# Side-chain substitutions in a minibinder against a cyanobacterial WD40 repeat protein

The binder covers a surface of strands and adjoining loops on a WD40 repeat domain-containing protein from Cyanobacteriota. The strands present largely nonpolar side chains, while the loops add charged groups and exposed backbone. The binder has 78 residues and meets this surface with two helices.

Target sequence: MKCSLASGCLDSSIWLWDMQEYTCLKVLQGHTSGIWSVAFSPILPNLSCLLGVEGFLLASGSDDQTIRLWDVRDGKCLKVLHGHTSRVCSVCFSPDGLTLISCSQDETIRLWDVRTGECIRILRGDRLYEGMNITGAIGLTEAQKTTLLALGAVEN

Starting binder sequence: QLEELLFLMELVSYEKKNALREFFEEYNKIENDDDDDDDDEKRRRLRRLFREFRKKIKKLEELREKYEIEYKRRRRRA

Computed backbone of the complex, before any changes:
């Protein structure tokens, strides 16, 4: 891979650079608002075929609420990941490159399957007790009950 | 100088990626802790982890916005 640096531009573009020649290799366009985070996949090119995952990936997170996965070799956008409802503040790959992790101003963190582009998990700190039934629970104060209900618990 | 502002914005971006990586590592430790079967303790640790992460990200986002405003001001003058 010739590209050794990627930078997100304030104007929604991503610039890929060859740091040996100090030349711009490509400009990735598709996002409709500012770029807040970019990350290269850690998968080495010689492992990509074995793992069934594209080995020349860049992920980008934008103010347009989307994440895009790019093939840095030809500059094509391979996937647009929808789900976040506000700015995507940061993206990073898991060490094995199979999961993308993103955080957003919508107060969620999402895990994405890199191969399929599907959101496989949503982490919400404000709904940690979602679905917990506290009907008849012994030992809870009224303040504790109020807190649990605010965090997603239910009572019959 | 414009170059310093671009560097500072890249440093903020790097710090946000580190924070997210550290969050995910700590999240996995809490979820996989075999020595702690207390669900309330796990939820309390997760709540603290989310709060600390949001606070860090909010500060970094505010700093990026500050540098971005100053960068745009200086570019217009040039």
């Amino acid at each position: 891979m010739k590209c050794s640096l990627a930078s997100g531009c304030l104007d929604s573009s991503i610039w890929l650079w060859d740091m040996q020649e100090y030349t711009c290799l490509k400009v990735l366009q598709g996002h409709t608002s500012g770029i807040w985070s970019v990350a290269f996949s850690p998968i080495l090119p010689n492992l990509s075929c074995l793992l069934g995952v594209e080995g020349f990936l860049l992920a980008s997170g934008s103010d347009d609420q989307t994440i895009r996965l790019w093939d840095v070799r030809d500059g094509k956008c391979l996937k647009v990941l929808h789900g976040h409802t506000s700015r995507v503040c940061s993206v990073c790959f898991s060490p094995d490159g199979l999961t993308l992790i993103s955080c957003s101003q919508d107060e969620t963190i999402r895990l994405w399957d890199v191969r399929t582009g599907e959101c496989i998990r949503i982490l919400r700190g404000d709904r940690l007790y979602e679905g917990m039934n506290i009907t008849g629970a012994i030992g809870l104060t009224e303040a504790q009950k109020t807190t649990l209900l605010a965090l997603g618990a239910v009572e019959n | 100088q414009l170059e310093e502002l671009l560097f500072l914005m890249e440093l903020v971006s790097y710090e946000k990626k580190n924070a997210l990586r550290e969050f995910f590592e700590e999240y996995n430790k809490i979820e996989n802790d075999d020595d702690d079967d207390d669900d309330d303790e796990k939820r309390r640790r997760l709540r603290r982890l989310f709060r600390e992460f949001r606070k860090k990200i909010k500060k970094l986002e505010e700093l990026r916005e500050k540098y971005e405003i100053e960068y745009k001001r200086r570019r217009r003058r040039a």

All structures and binding effects are model predictions, and experiments might show otherwise. Each mutant is made from, and compared with, the best binder so far, called the working design. Substituted residues always belong to the binder.

1. In F24->Y + R47->Q, the helix 1 phenylalanine originally rests against target I101 and L111, and the helix 2 arginine against target L128. The mutant scores far above the starting binder and becomes the working design. Y24 keeps both contacts and adds target S94, while Q47 has no consistent partner in this model. This comparison alone cannot divide the credit between the substitutions.

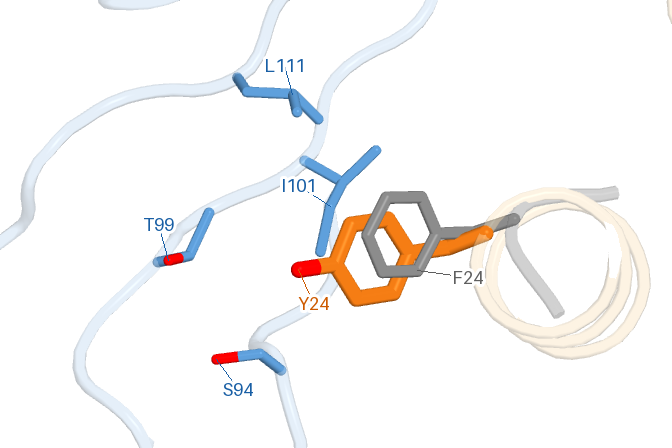
F24->Y is shown near target S94, T99, I101 and L111, with the old side chain gray, the new one orange and target residues blue. Dashes in these pictures mark polar contacts in a single prediction; the text counts only contacts that most of the models share.

2. E31->D shortens a helix 1 glutamate that makes no lasting contact with the target. The ranking is essentially unchanged, and E31 stays. The aspartate only grazes target R121, so little appears to be gained or lost.

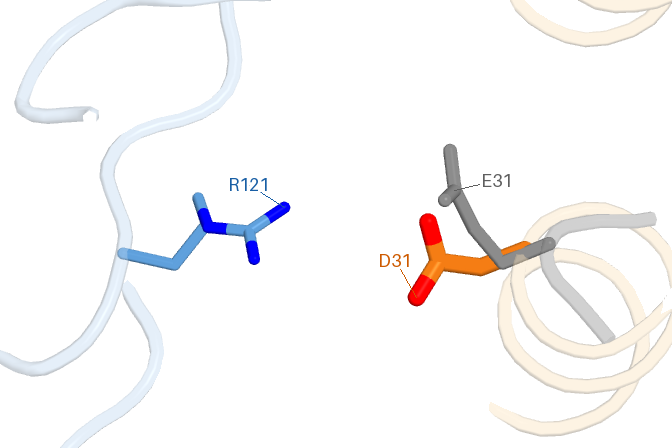
E31->D is shown with target R121.

3. R64->F replaces a helix 2 arginine that lies against target W36 and hydrogen-bonds to the backbone of target I35. This mutant ranks worse and is dropped. The ring still meets W36 but cannot donate a hydrogen bond, which probably explains the decline.

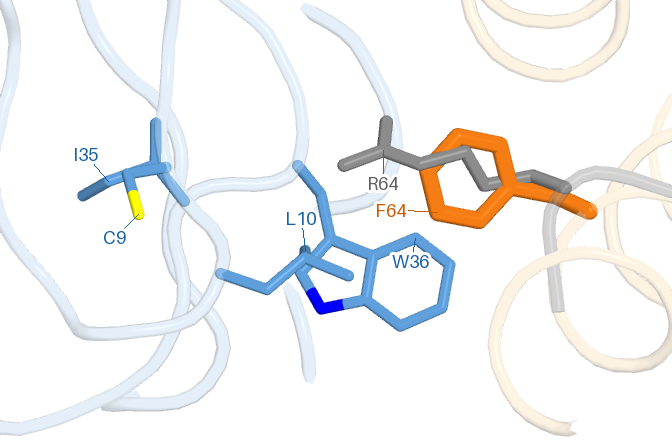
R64->F is shown with target C9, L10, I35 and W36.

4. F50->L alters a helix 2 residue that contacts target I109, L123, R124 and G125. The mutant is expected to be a stronger binder and becomes the working design. Leucine touches the same residues only lightly, but binder Y27 gains target L111, and salt bridges form from binder E31 to target R121 and from binder R43 to target D126. The smaller side chain may let its neighbors settle closer to the target.

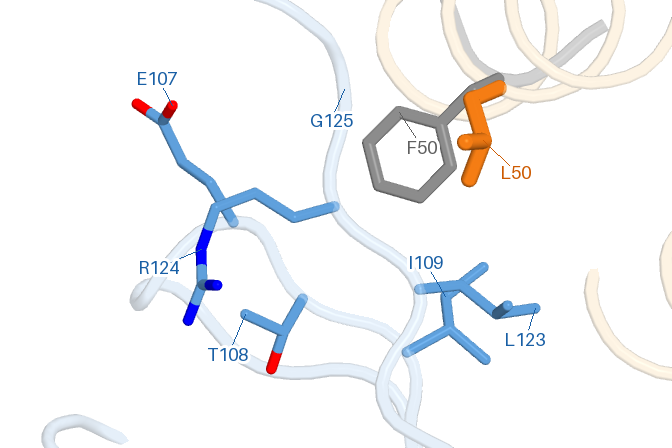
F50->L is shown with target E107, T108, I109, L123, R124 and G125.

5. K17->A removes a helix 1 lysine that hydrogen-bonds to the backbone of target V38. The two designs score about level, so K17 is retained. A17 bonds to target S90 through its own backbone, and the lysine side chain seems dispensable.

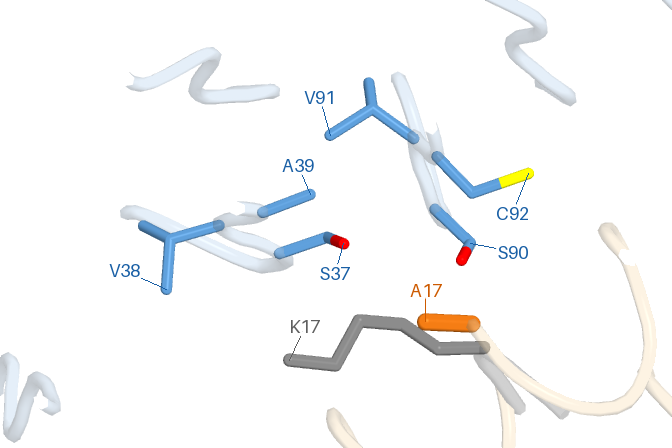
K17->A is shown with target S37, V38, A39, S90, V91 and C92.

6. K17->M + Q47->E changes the same lysine together with Q47, which in the working design lies against target G125 and D126 and hydrogen-bonds to the backbone of target R124 and D126. The pair scores below the working design and is set aside. M17 only brushes the target strands, and E47 loses its hold on the loop. Glutamate lacks the amide donor and may be repelled by D126. Since alanine is tolerated at 17, position 47 is the likelier cause, though neither substitution is tested alone.

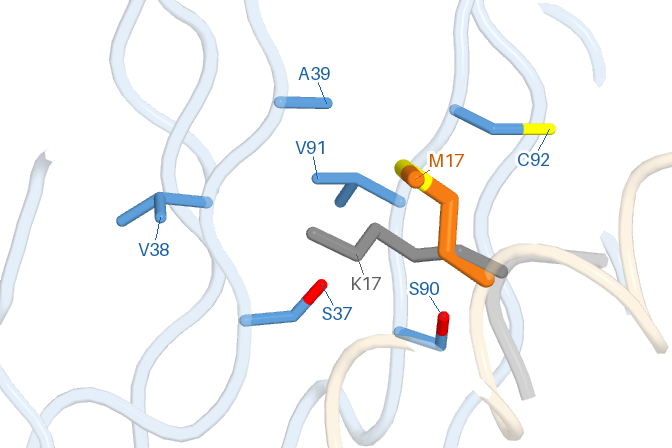
K17->M is shown with target S37, V38, A39, S90, V91 and C92.

7. L20->V shortens a helix 1 leucine seated among target S90, V91, C92, I101, S102, C103 and I109. A far weaker binder is expected, and L20 stays. Valine reaches only C92, the binder moves on the surface, and binder K17, E61 and Y71 lose contacts. Leucine's reach into this largely nonpolar patch apparently anchors the whole interface.

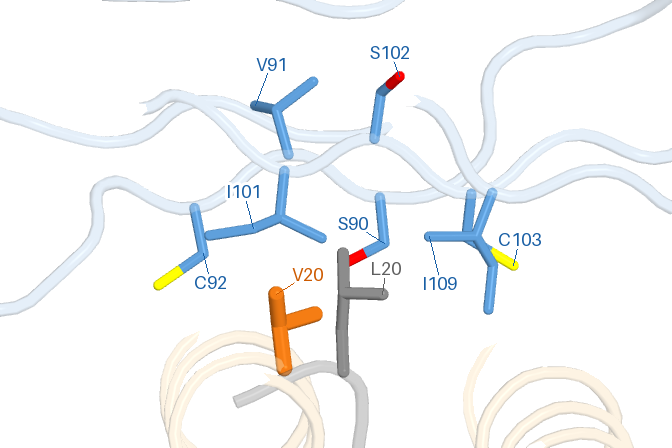
L20->V is shown with target S90, V91, C92, I101, S102, C103 and I109.

8. R64->Y replaces the arginine in a working design where it rests on target W36 without the bond to target I35. The mutant ranks about the same and is not adopted. Tyrosine keeps the W36 contact, although binder K16, E61 and Y71 lose interactions and binder Y27 adds packing against target R121. With no I35 bond to forfeit, a ring may cost less here than it does in mutant 3.

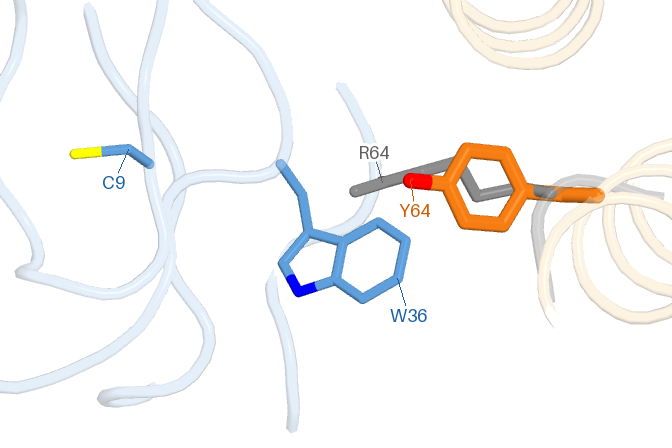
R64->Y is shown with target C9 and W36.

9. Y27->V removes a helix 1 tyrosine that covers target L111 and L123 and hydrogen-bonds to target R121. It ranks worse, so the tyrosine remains. Valine makes only glancing contact with R121 and L123, and is probably too short to supply the packing, besides having no hydroxyl.

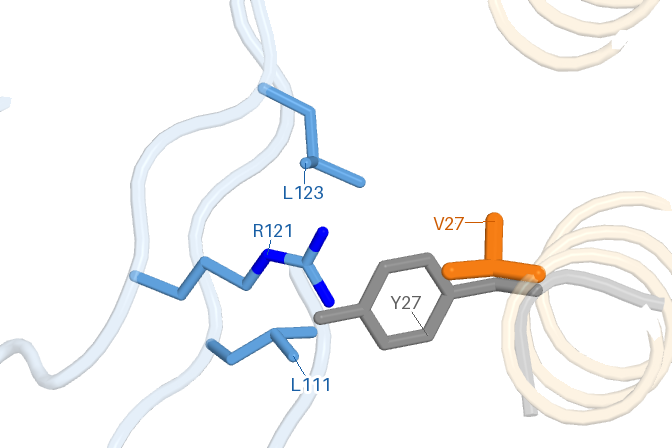
Y27->V is shown with target L111, R121 and L123.

10. F53->L changes a helix 2 ring that sits against target C103 and I109. Predicted binding hardly moves, and F53 is kept. Leucine retains I109 but loses C103. New hydrogen bonds from binder K16, and a contact between binder I57 and target C89, may offset that loss.

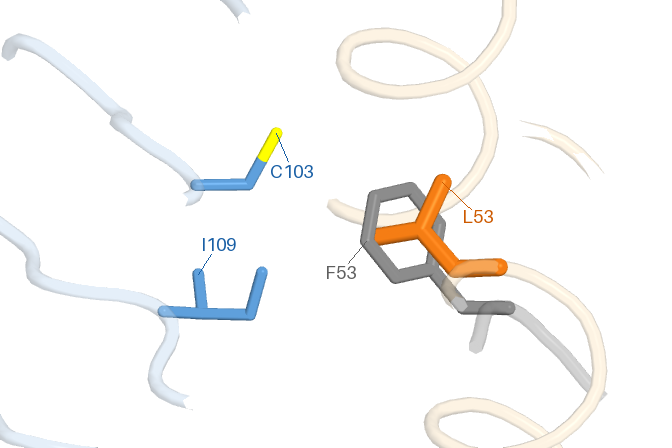
F53->L is shown with target C103 and I109.

11. In Y24->L + E31->D, the tyrosine being replaced spans target S94, T99, I101 and L111, and the glutamate now forms a salt bridge with target R121. The mutant scores far below the working design and is discarded. L24 loses T99 and L111, and D31 no longer reaches R121. Both losses may matter, because the neutral result for E31->D alone comes from a design without that bridge.

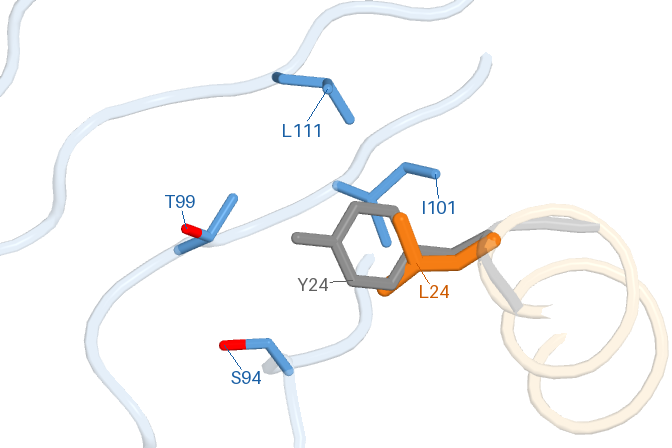
Y24->L is shown with target S94, T99, I101 and L111.

12. Q47->R restores the starting residue in place of the glutamine bonded to the backbone of target R124 and D126. This mutant is expected to bind more weakly, and Q47 stays. Arginine lies against target L128 instead, and the salt bridge from binder R43 to target D126 disappears. A neutral amide seems to suit this loop better than a charge of either sign, and it probably contributes to the gain in mutant 1.

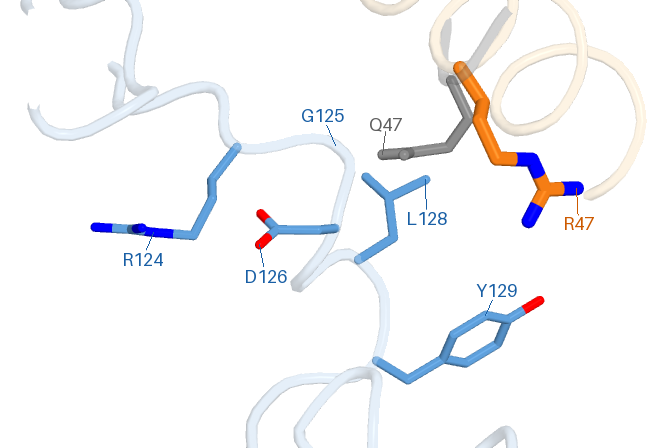
Q47->R is shown with target R124, G125, D126, L128 and Y129.

13. K16->M replaces a helix 1 lysine that hydrogen-bonds to the backbone of target C89. The mutant ranks better and becomes the working design. Methionine nestles against target W36 and C89, while binder S13 and R64 gain hydrogen bonds to the backbone of target W36 and I35, respectively. A flexible nonpolar chain plausibly fits beside the tryptophan without the cost of partly burying a charge.

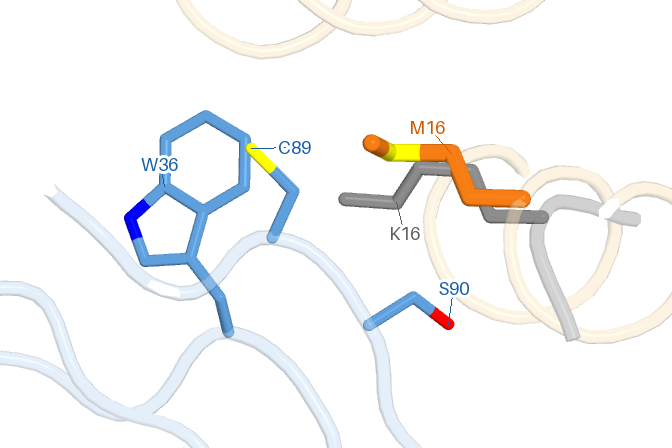
K16->M is shown with target W36, C89 and S90.

14. Y27->A + E68->K changes the tyrosine that meets target L111, R121 and L123, along with a helix 2 glutamate lying against target L10. The result scores below the working design and is not kept. A27 loses contact with the target, K68 meets target C9, and the binder repositions, pulling its S13 and M16 away from target W36. Loss of the tyrosine is a plausible cause given mutant 9, but the effect of K68 cannot be separated.

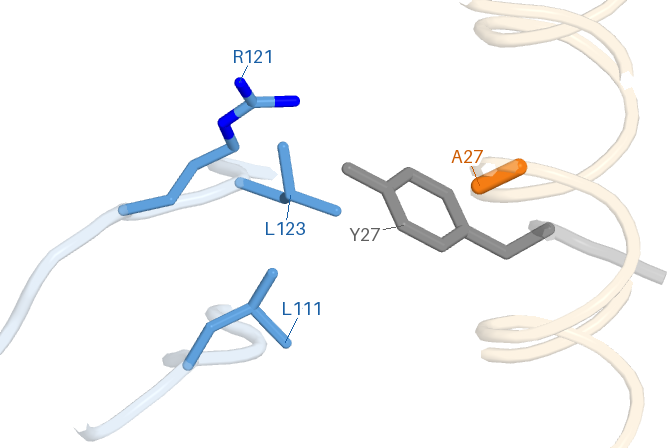
Y27->A is shown with target L111, R121 and L123.

15. R64->Q replaces the arginine, which again both contacts target W36 and bonds to the backbone of target I35. A weaker binder is expected, so R64 remains. Glutamine keeps W36 but bonds to target R87 instead of I35. Binder M16 also loses W36, and binder E68 comes close to the like-charged target D63. Across the variants at 64, replacement appears costly when it removes the I35 bond.

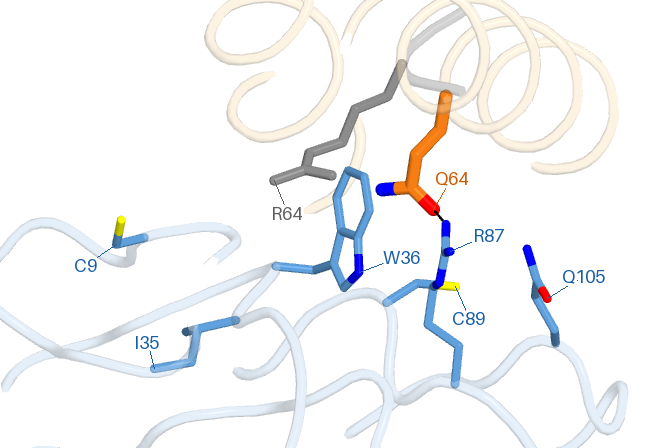
R64->Q is shown with target C9, I35, W36, R87, C89 and Q105.

16. K17->H exchanges the lysine that bonds to the backbone of target V38 and, through its own backbone, to target S90. The ranking shows no clear change, and K17 stays. Histidine bonds to the backbone of target V91 and touches target C92, which supports the view that this position tolerates varied side chains.

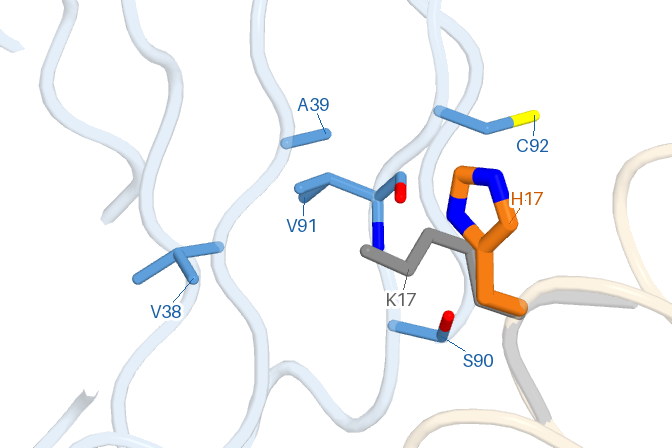
K17->H is shown with target V38, A39, S90, V91 and C92.

17. K72->I alters a helix 2 lysine that only skims target L10. The mutant scores on a par with the working design and is not carried forward. Isoleucine finds no regular partner, as might be expected at the edge of the interface.

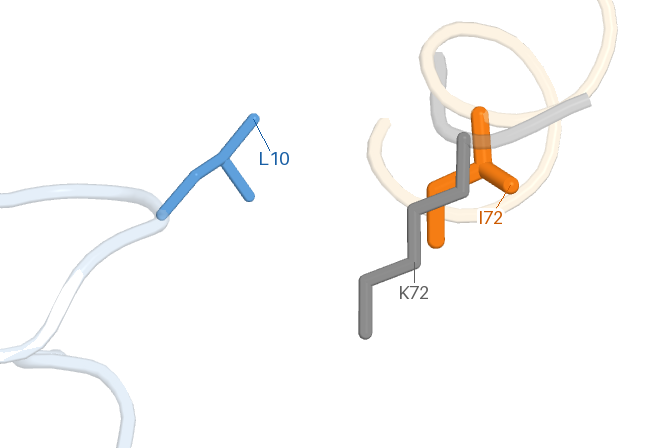
K72->I is shown with target L10.

18. Y24->F removes the hydroxyl from the ring lying against target S94, I101 and L111. The mutant ranks about equally, and Y24 is retained. Phenylalanine keeps the same contacts, so the ring seems to matter more than the hydroxyl. Together with mutant 12, this points to R47->Q as the main source of the gain in mutant 1, although both reversions are made in later designs.

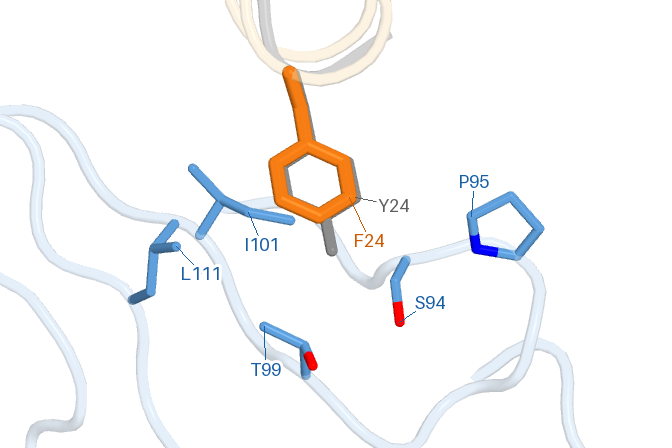
Y24->F is shown with target S94, P95, T99, I101 and L111.

The best design overall is mutant 13, which carries K16->M + F24->Y + R47->Q + F50->L. It ranks far better than the starting binder, and its interface is predicted with confidence.

Final binder sequence: QLEELLFLMELVSYEMKNALREFYEEYNKIENDDDDDDDDEKRRRLQRLLREFRKKIKKLEELREKYEIEYKRRRRRA

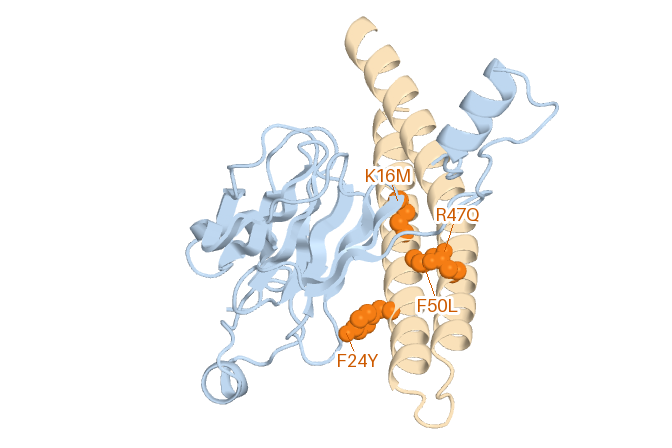
The final complex is shown with the target pale blue, the binder pale orange and the side chains that differ from the start as orange spheres.

The predictions favor a nonpolar core along the target's strands. Binder position 20 needs the reach of leucine near target C92, I101 and C103. Position 27 does best with tyrosine spanning target L111, L123 and R121, and position 24 accepts either tyrosine or phenylalanine over target I101 and L111. Methionine is preferred to lysine at 16, beside target W36. More bulk is not always favored, since leucine outranks phenylalanine at 50 and matches it at 53.

Around this core, the predictions favor side chains that hydrogen-bond to the backbone of the target's loops: glutamine at 47 for target R124 and D126, and arginine at 64 for target I35. Positions 17 and 72 look permissive. The changes to avoid are smaller side chains at 20 or 27, a charge at 47, loss of the bond from 64 to target I35, and removing the ring at 24 while also shortening binder E31.